A binder for this site faces a mixed chemical problem: helices that set greasy side chains among charged ones, beside a strand whose backbone offers hydrogen bonds. It must cover the hydrophobic parts without stranding polar groups away from water. The target is a type II toxin-antitoxin system toxin of the RelE/ParE family, from Bacteroidota, and the binder is a nanobody.

Target sequence, possibly one domain of the protein: MALKIEWTANAIEDYKQVVDYLLKEWPLKVAADFVNNLEERVDNLNSFPNIGMASLKDPSIRSIVITKHNKLYYRNSPGKIEILGIFDTRQSPGKNKYD

Starting nanobody: QVQLAETGGGLVQPGGARTLSCAASESISSLILMGWYRQAPGKPRELVAEIFSNGSTSYGDSLKGRFTISRDNAANTVNLQMNNLAPEDTALYYCNAWGIEDGIGYDYWGQGTQVTVSS

This is the structural model for those sequences.
Amino acid sequence: MALKIEWTANAIEDYKQVVDYLLKEWPLKVAADFVNNLEERVDNLNSFPNIGMASLKDPSIRSIVITKHNKLYYRNSPGKIEILGIFDTRQSPGKNKYD
Amino acid sequence: QVQLAETGGGLVQPGGARTLSCAASESISSLILMGWYRQAPGKPRELVAEIFSNGSTSYGDSLKGRFTISRDNAANTVNLQMNNLAPEDTALYYCNAWGIEDGIGYDYWGQGTQVTVSS
């Protein structure tokens, strides 16, 4: 049965904030590359739902690297992948509620 | 400028179903997110559903399981299937799209279509 990929509202907001940041601070191509790369990597989760690194705090939560500075966190559940958020890896570890 | 046009609103009985459709004036493949928000009288506008160009979705917390969003790139529309409707679903439903316009992230809004659930 094909997996359903769903985003939390927080994850959508994180995504928009990253795109807005890239558009403000970097050339348009950088933002466009992020959009395309993220879409491709999220699509790959449908085929490879366990490819991400499992969280020690909650093994149902996994992360994948999107850019040098961003990880996408998701939960692999029966019948669906839930995108939980995008976290900037340069932030303090205490701010990362998934690891 | 992208213009969005909603269709499919109207009066529906409790327990009934309805499909809303949103047509865009430009190709929806160039829009990153499309979806639906709703606003009931006296309440703030709330997310109903969003869909990425790749088909992944997001749903409002109270709406999961009854509503399904889909994207039809050939028809250049985004559709919302609403099932098992109840009076609390009565609202003005707005199509929304988010994309990049002139180097910034930009929201586009339709005029809204009324869905009224009453016996």

All structures and effects on binding here are computed, not measured. Numbering runs sequentially along each chain, without an antibody scheme, and residues belong to the binder unless marked as the target's. Each candidate is built from and compared with the reference, the best design so far.

Problem. Evaluate the effect of T57K, in CDR2, on predicted affinity for the target.

Solution. Predicted affinity decreases, and the starting design remains the reference. T57 pairs with target I5 and W7 through backbone hydrogen bonds, which need no particular side chain. Lysine keeps them, and I100 even gains contact with target V19, so the contacts do not explain the decline.

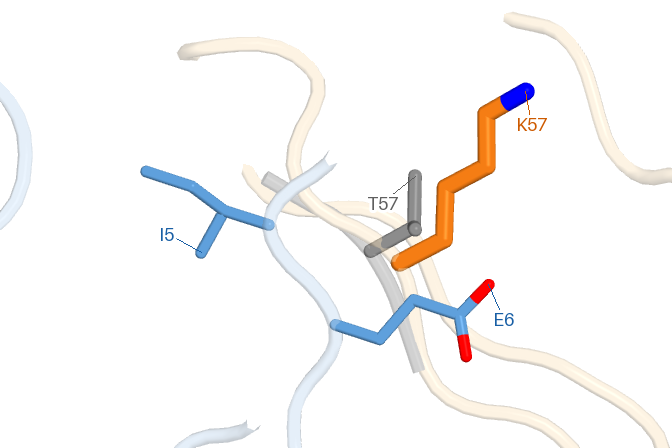
T57K beside target I5 and E6, with the old side chain gray, the new one orange and target residues blue, as in all close-ups. The close-ups each come from a single predicted structure, whose polar contacts are dashed; the text counts only contacts that most of the models share.

Problem. Does T57M, together with W98Q in CDR3, bring about stronger predicted binding than that of the reference?

Solution. No, predicted binding weakens sharply, and both are dropped. In the reference, W98 lies against target Y15, K16 and V19; the candidate has no reliable pose. Trading a broad aromatic ring for a polar amide is a plausible cause, but this pair cannot separate it from T57M.

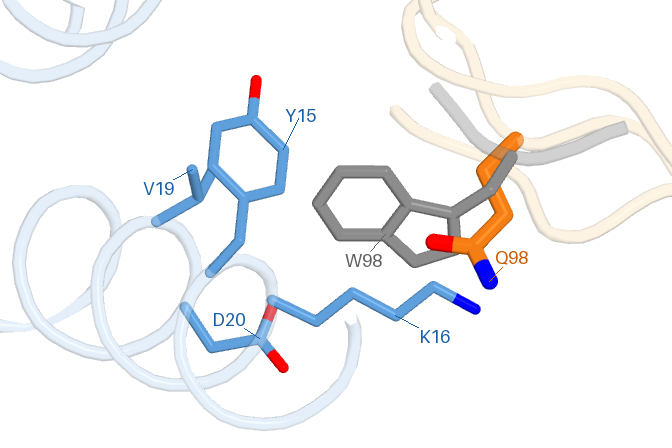
W98Q overlaid on the reference pose, with target Y15, K16, V19 and D20.

Problem. Is the variant with L33M in CDR1 and I100L in CDR3 predicted to bind less well than the reference?

Solution. Yes, less well, so neither is kept. M33 extends its reach from target I12 to Y15 and K16, and L100 from target L23 to L28 and A32. Other contacts form too, but N54 stops packing against target E39, and S56 loses its hydrogen bond to target W7. The extra packing may come at CDR2's expense.

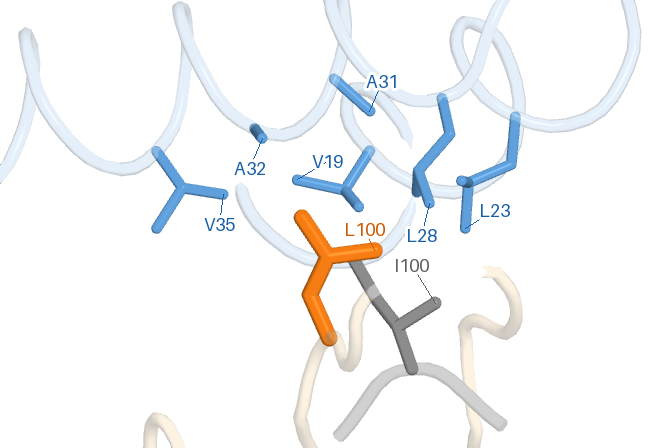
I100L among target V19, L23, L28, A31, A32 and V35.

Problem. True or false: I104V with G105S, both in CDR3, makes the nanobody a weaker binder in the model.

Solution. False, it is predicted to become stronger, and this candidate is the new reference. Position 104 only grazes target L23 before and after. G105 merely brushed target D20 and L23, whereas serine hydrogen-bonds to D20, and I100 adds contact with target V19. A hydroxyl suits a carboxylate partner, though neither substitution is tested alone.

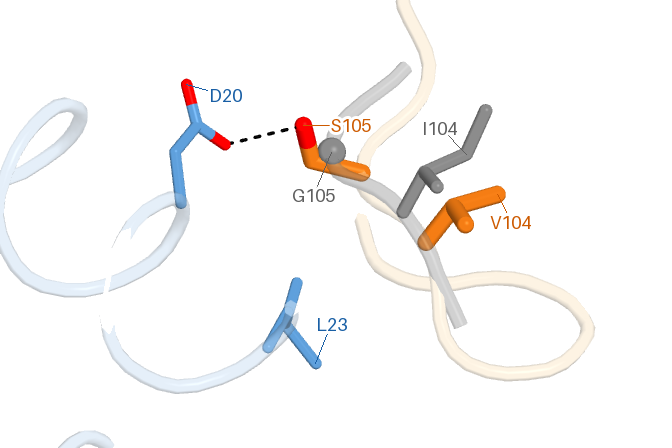
G105S and I104V near target D20 and L23.

Problem. What's the predicted verdict on E101R, in CDR3?

Solution. Neutral. Modelled binding is about the same, and E101 stays. Neither glutamate nor arginine makes lasting contact with the target, which probably explains why even a charge reversal matters so little.

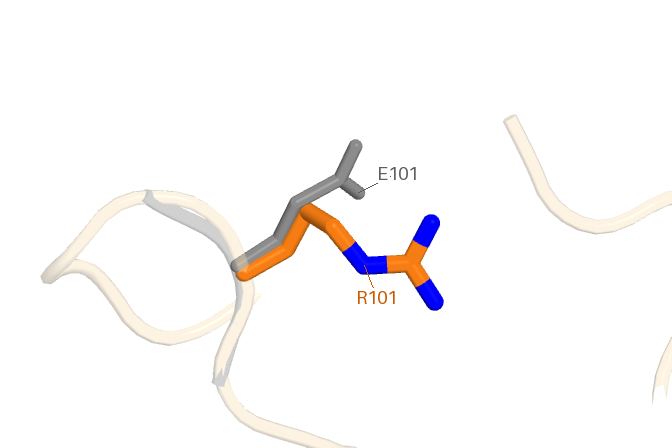
E101R, with no target residue near enough to draw.

Problem. Evaluate the effect of N54G, in CDR2, on computed affinity.

Solution. Computed affinity increases, and G54 joins the reference. Asparagine rested against target E39 and D43 and hydrogen-bonded to D43. Glycine gives that up and bonds to target E39 through its backbone. Its lack of a side chain and its conformational freedom may let the loop settle more comfortably against the helix.

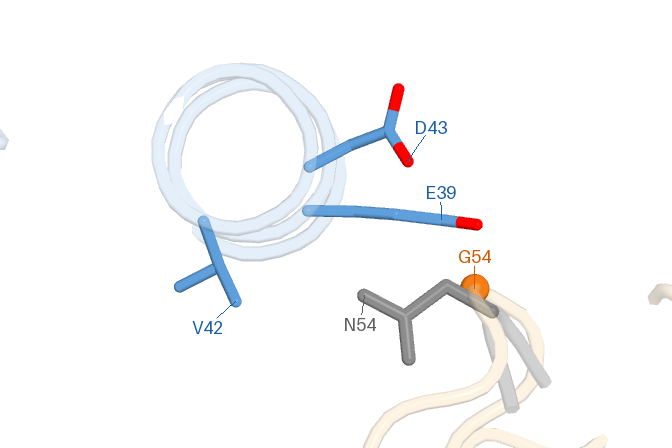
N54G beside target E39, V42 and D43.

Problem. Does W98N bring about stronger modelled binding than that of the reference?

Solution. No, modelled binding weakens greatly, and W98 stays. No dependable pose emerges, and this time the substitution stands alone. A small amide probably cannot cover the surface that tryptophan finds on target Y15, K16 and V19, a reading that also fits the earlier W98Q candidate.

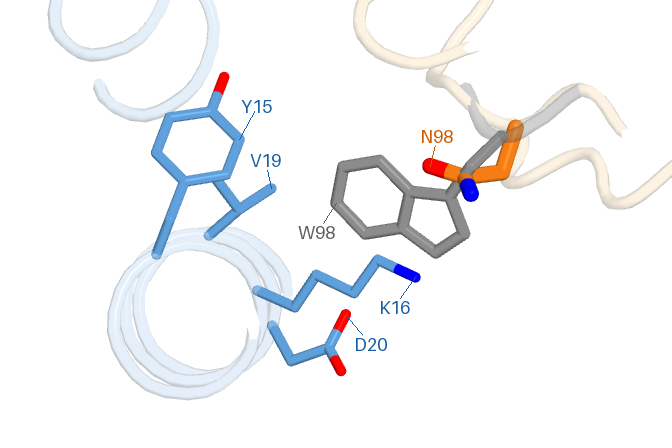
W98N superimposed on the reference pose, near target Y15, K16, V19 and D20.

Problem. Is the G103E variant, altered in CDR3, expected to bind less well than the reference?

Solution. No, about as well, and the reference is unchanged. Glycine skims target L23, while glutamate lies against target L28. A leucine offers the carboxylate no polar partner, so the added contact may be worth little.

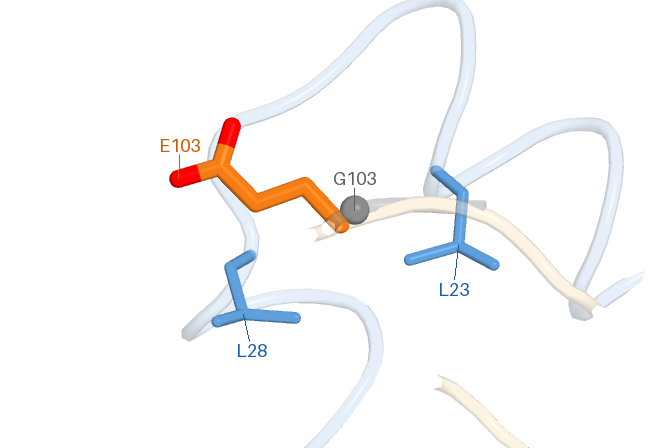
G103E near target L23 and L28.

Problem. True or false: I32Q in CDR1 with S58D in CDR2 makes the nanobody a weaker binder in the model.

Solution. True, it is predicted to become much weaker, and the pair is discarded. I32 nestles against target Y15 and V35. S58 hydrogen-bonds to the backbone of target W7 and sits against target W7 and I12. The candidate cannot be placed with confidence. Both substitutions raise polarity beside hydrophobic surface, and either could be responsible.

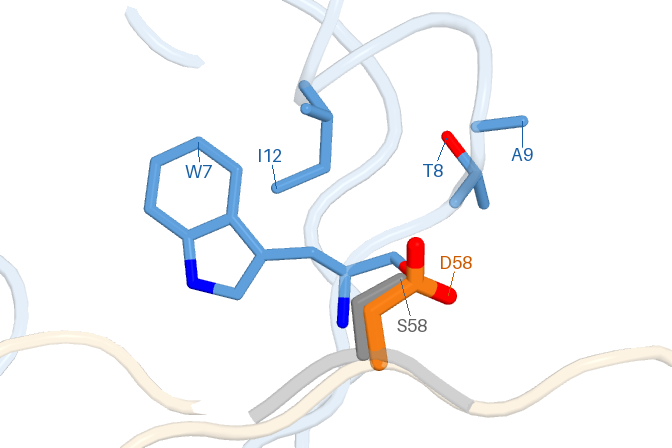
S58D beside target W7, T8, A9 and I12.

Problem. What's the predicted verdict on L33Y in CDR1 with Y59P in CDR2?

Solution. Unfavourable, with far weaker predicted binding, so neither is retained. Y33 exchanges contact with target I12 for packing and a hydrogen bond with target K16, which also gains a salt bridge from D107. But P59 loses tyrosine's contact with target E6, S53 its bond to target E39, and S58 its contact with target I12. Proline may distort the neighbouring strand pairing, or the bulkier Y33 may shift the binder.

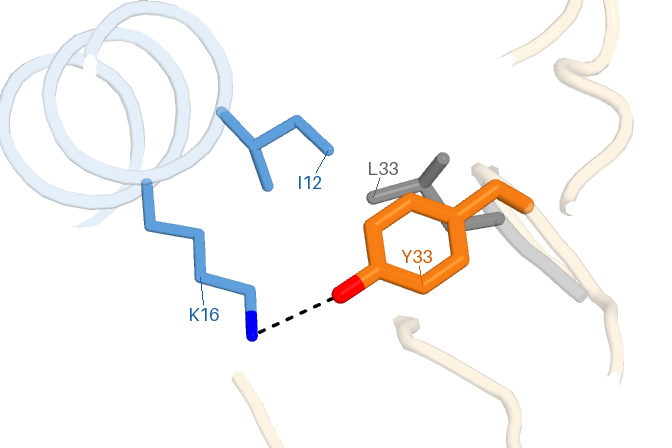
L33Y near target I12 and K16.

Problem. Evaluate the effect of S56I in CDR2 with G103D in CDR3 on expected affinity.

Solution. Expected affinity decreases steeply, and the reference stands. Isoleucine keeps contact with target I5 and adds V42, but lacks the hydroxyl that bonded to target W7. Although L33 gains target K16, T57 loses its backbone bond to target I5, Y59 leaves target E6, and W98 leaves target Y15. D103 only brushes target L23 and L28. Since glutamate was tolerated at 103, suspicion falls on S56I, without proof.

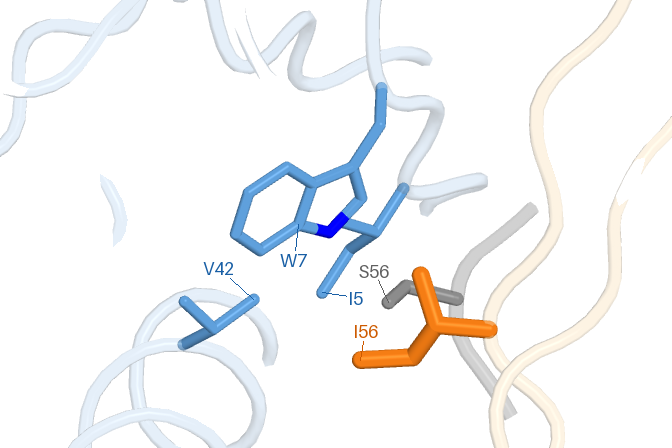
S56I among target I5, W7 and V42.

Problem. Does I32D in CDR1 with F52W in CDR2 bring about stronger predicted binding than that of the reference?

Solution. No, predicted binding weakens drastically, and both are set aside. The model finds no convincing pose. Aspartate would put a charge where I32 meets target Y15 and V35, while tryptophan may overfill the space F52 occupies against target W7, I12 and Y15. The two effects cannot be told apart.

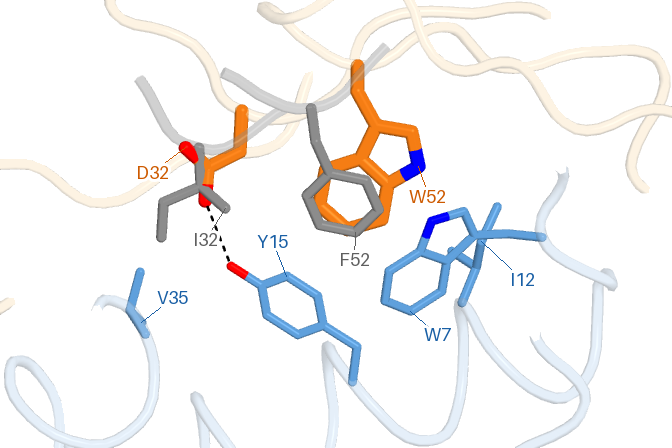
F52W and I32D with target W7, I12, Y15 and V35.

Problem. Is the variant with S56R and S58A, both in CDR2, computed to bind less well than the reference?

Solution. Yes, far less well, and both serines stay. R56 touches target I5 and V42 and forms a salt bridge with target D43, while A58 still sits against target W7 and I12. Neither keeps its serine's hydrogen bond to target W7. L33 and L47 gain contacts, but S53 and G54 release target E39, and I32 leaves target V35. The salt bridge apparently cannot repay these losses.

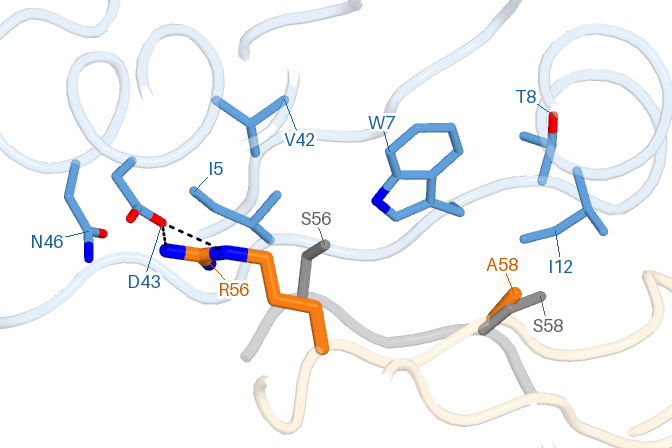
S56R and S58A with target I5, W7, T8, I12, V42, D43 and N46.

Problem. True or false: T57F makes the nanobody a weaker binder in the model.

Solution. False; predicted binding barely shifts, and T57 stays. The backbone bonds to target I5 and W7 persist. Phenylalanine adds packing along target K4, I5 and E6, but Y59 loses its contact with target E6, so gain and loss may cancel.

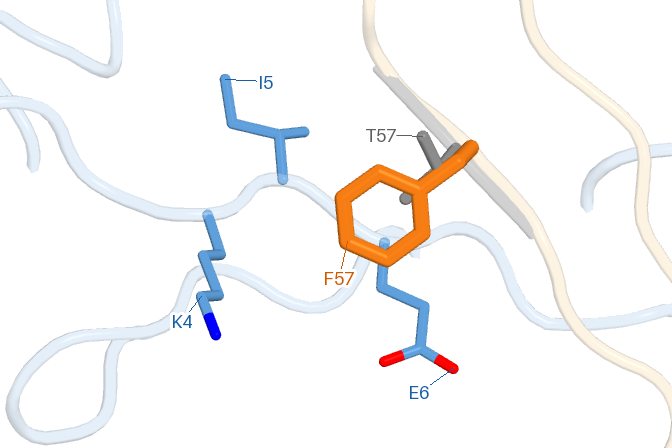
T57F alongside target K4, I5 and E6.

Problem. What's the predicted verdict on T57S?

Solution. Neutral. Computed binding is essentially unchanged, as is the reference. Serine preserves the backbone pairing with target I5 and W7, suggesting that threonine's methyl group contributes little.

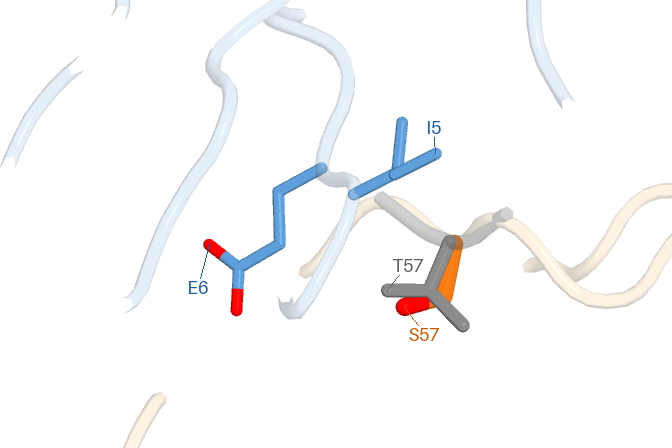
T57S beside target I5 and E6.

Problem. Evaluate the effect of I32Y on modelled affinity.

Solution. Modelled affinity decreases, and I32 stays. Tyrosine keeps contact with target V35 but loses target Y15. Elsewhere, I100 gains target L28 and Y59 slips off target E6. Together with the glutamine and aspartate candidates, this suggests a site suited to a compact hydrophobic side chain.

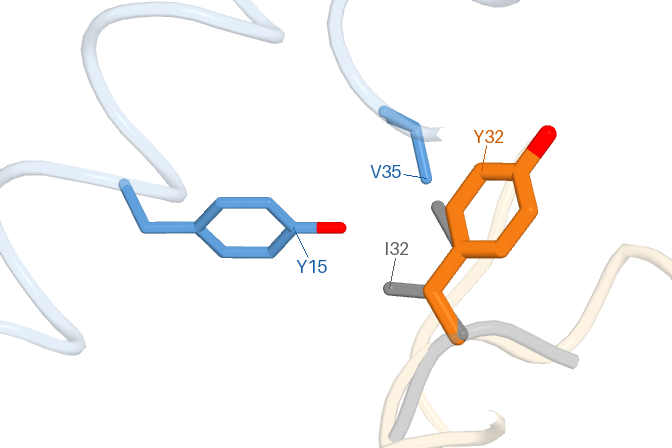
I32Y near target Y15 and V35.

Problem. Does G54N with Y59F bring about stronger computed binding than that of the reference?

Solution. No, computed binding weakens, and neither is adopted. N54 recovers its contacts with target E39 and D43, including the hydrogen bond to D43, in place of glycine's backbone bond. F59 only grazes target E6, where tyrosine packed. The result agrees with the earlier preference for glycine, though losing the tyrosine hydroxyl may contribute.

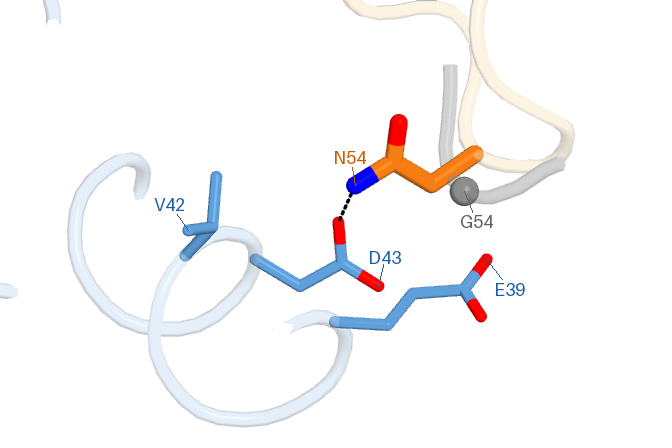
G54N beside target E39, V42 and D43.

Problem. Is the variant with S53R in CDR2 and Y106R in CDR3 predicted to bind less well than the reference?

Solution. No, it is predicted to bind better and becomes the reference. S53 hydrogen-bonded to target E39; arginine lies along E39, forms a salt bridge with it and hydrogen-bonds to target N36. The gain comes despite G54 losing its bond to target E39 and L33 leaving target I12. Position 106 has no persistent target contact either way, so R53 is the likelier contributor, though it is not isolated.

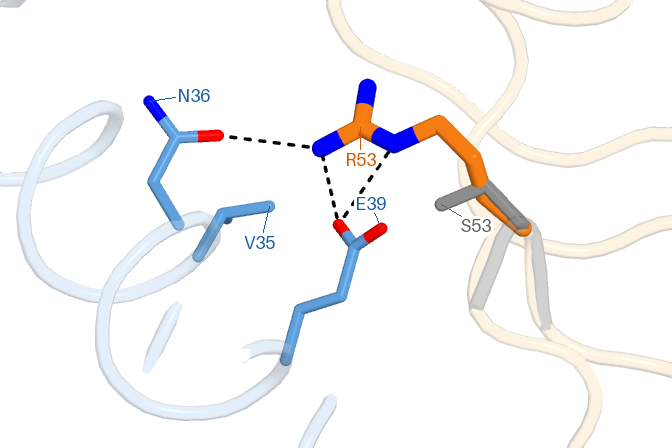
S53R with target V35, N36 and E39.

Problem. True or false: T57S makes this new reference a weaker binder in the model.

Solution. False; predicted binding hardly moves, and threonine is retained. Once again, either side chain supports the backbone hydrogen bonds to target I5 and W7.

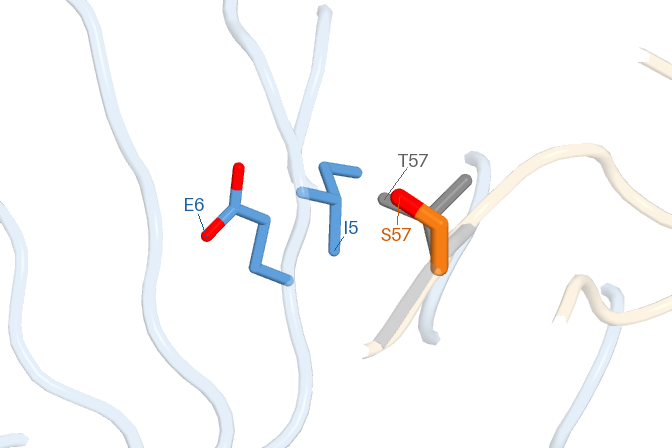
T57S next to target I5 and E6.

The best design overall carries S53R, N54G, I104V, G105S and Y106R. It is predicted to bind far better than the starting nanobody, with a confidently modelled interface.

Final sequence: QVQLAETGGGLVQPGGARTLSCAASESISSLILMGWYRQAPGKPRELVAEIFRGGSTSYGDSLKGRFTISRDNAANTVNLQMNNLAPEDTALYYCNAWGIEDGVSRDYWGQGTQVTVSS

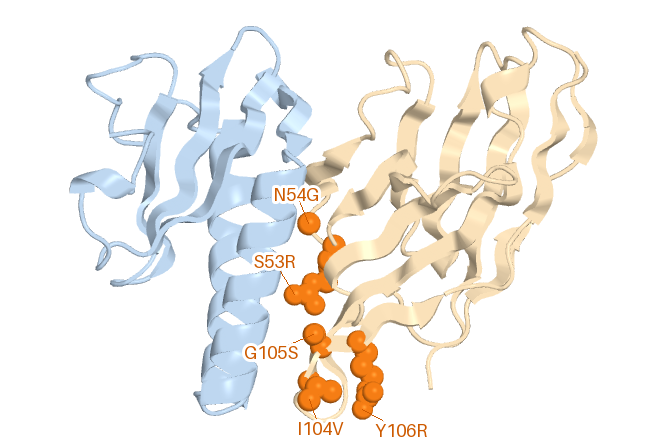
The final complex, with the target pale blue, the binder pale orange and side chains that differ from the start as orange spheres.

For this target, the predictions favour hydrophobic cover of the helices: a large aromatic at 98 on target Y15, K16 and V19, and a compact aliphatic at 32 on target Y15 and V35. F52 adds packing on target W7, I12 and Y15, and I100 on target V19 and L23, though both are varied only in pairs.

Along the target strand, they favour backbone pairing at 57, where threonine, serine and phenylalanine serve about equally. Flanking it, the small hydroxyl side chains of S56 and S58 bond to target W7, and Y59 rests on target E6. Near the acidic residues, they favour glycine at 54 and, on evidence from paired substitutions, arginine at 53 for target E39 and serine at 105 for target D20.

The predictions argue against polar amides at 98, lysine at 57 and tyrosine at 32, and less directly against polar or charged residues at 32, proline at 59 and replacing S56 or S58. New contacts bring no predicted benefit in the candidates that also give up the hydrogen bonds to the target strand.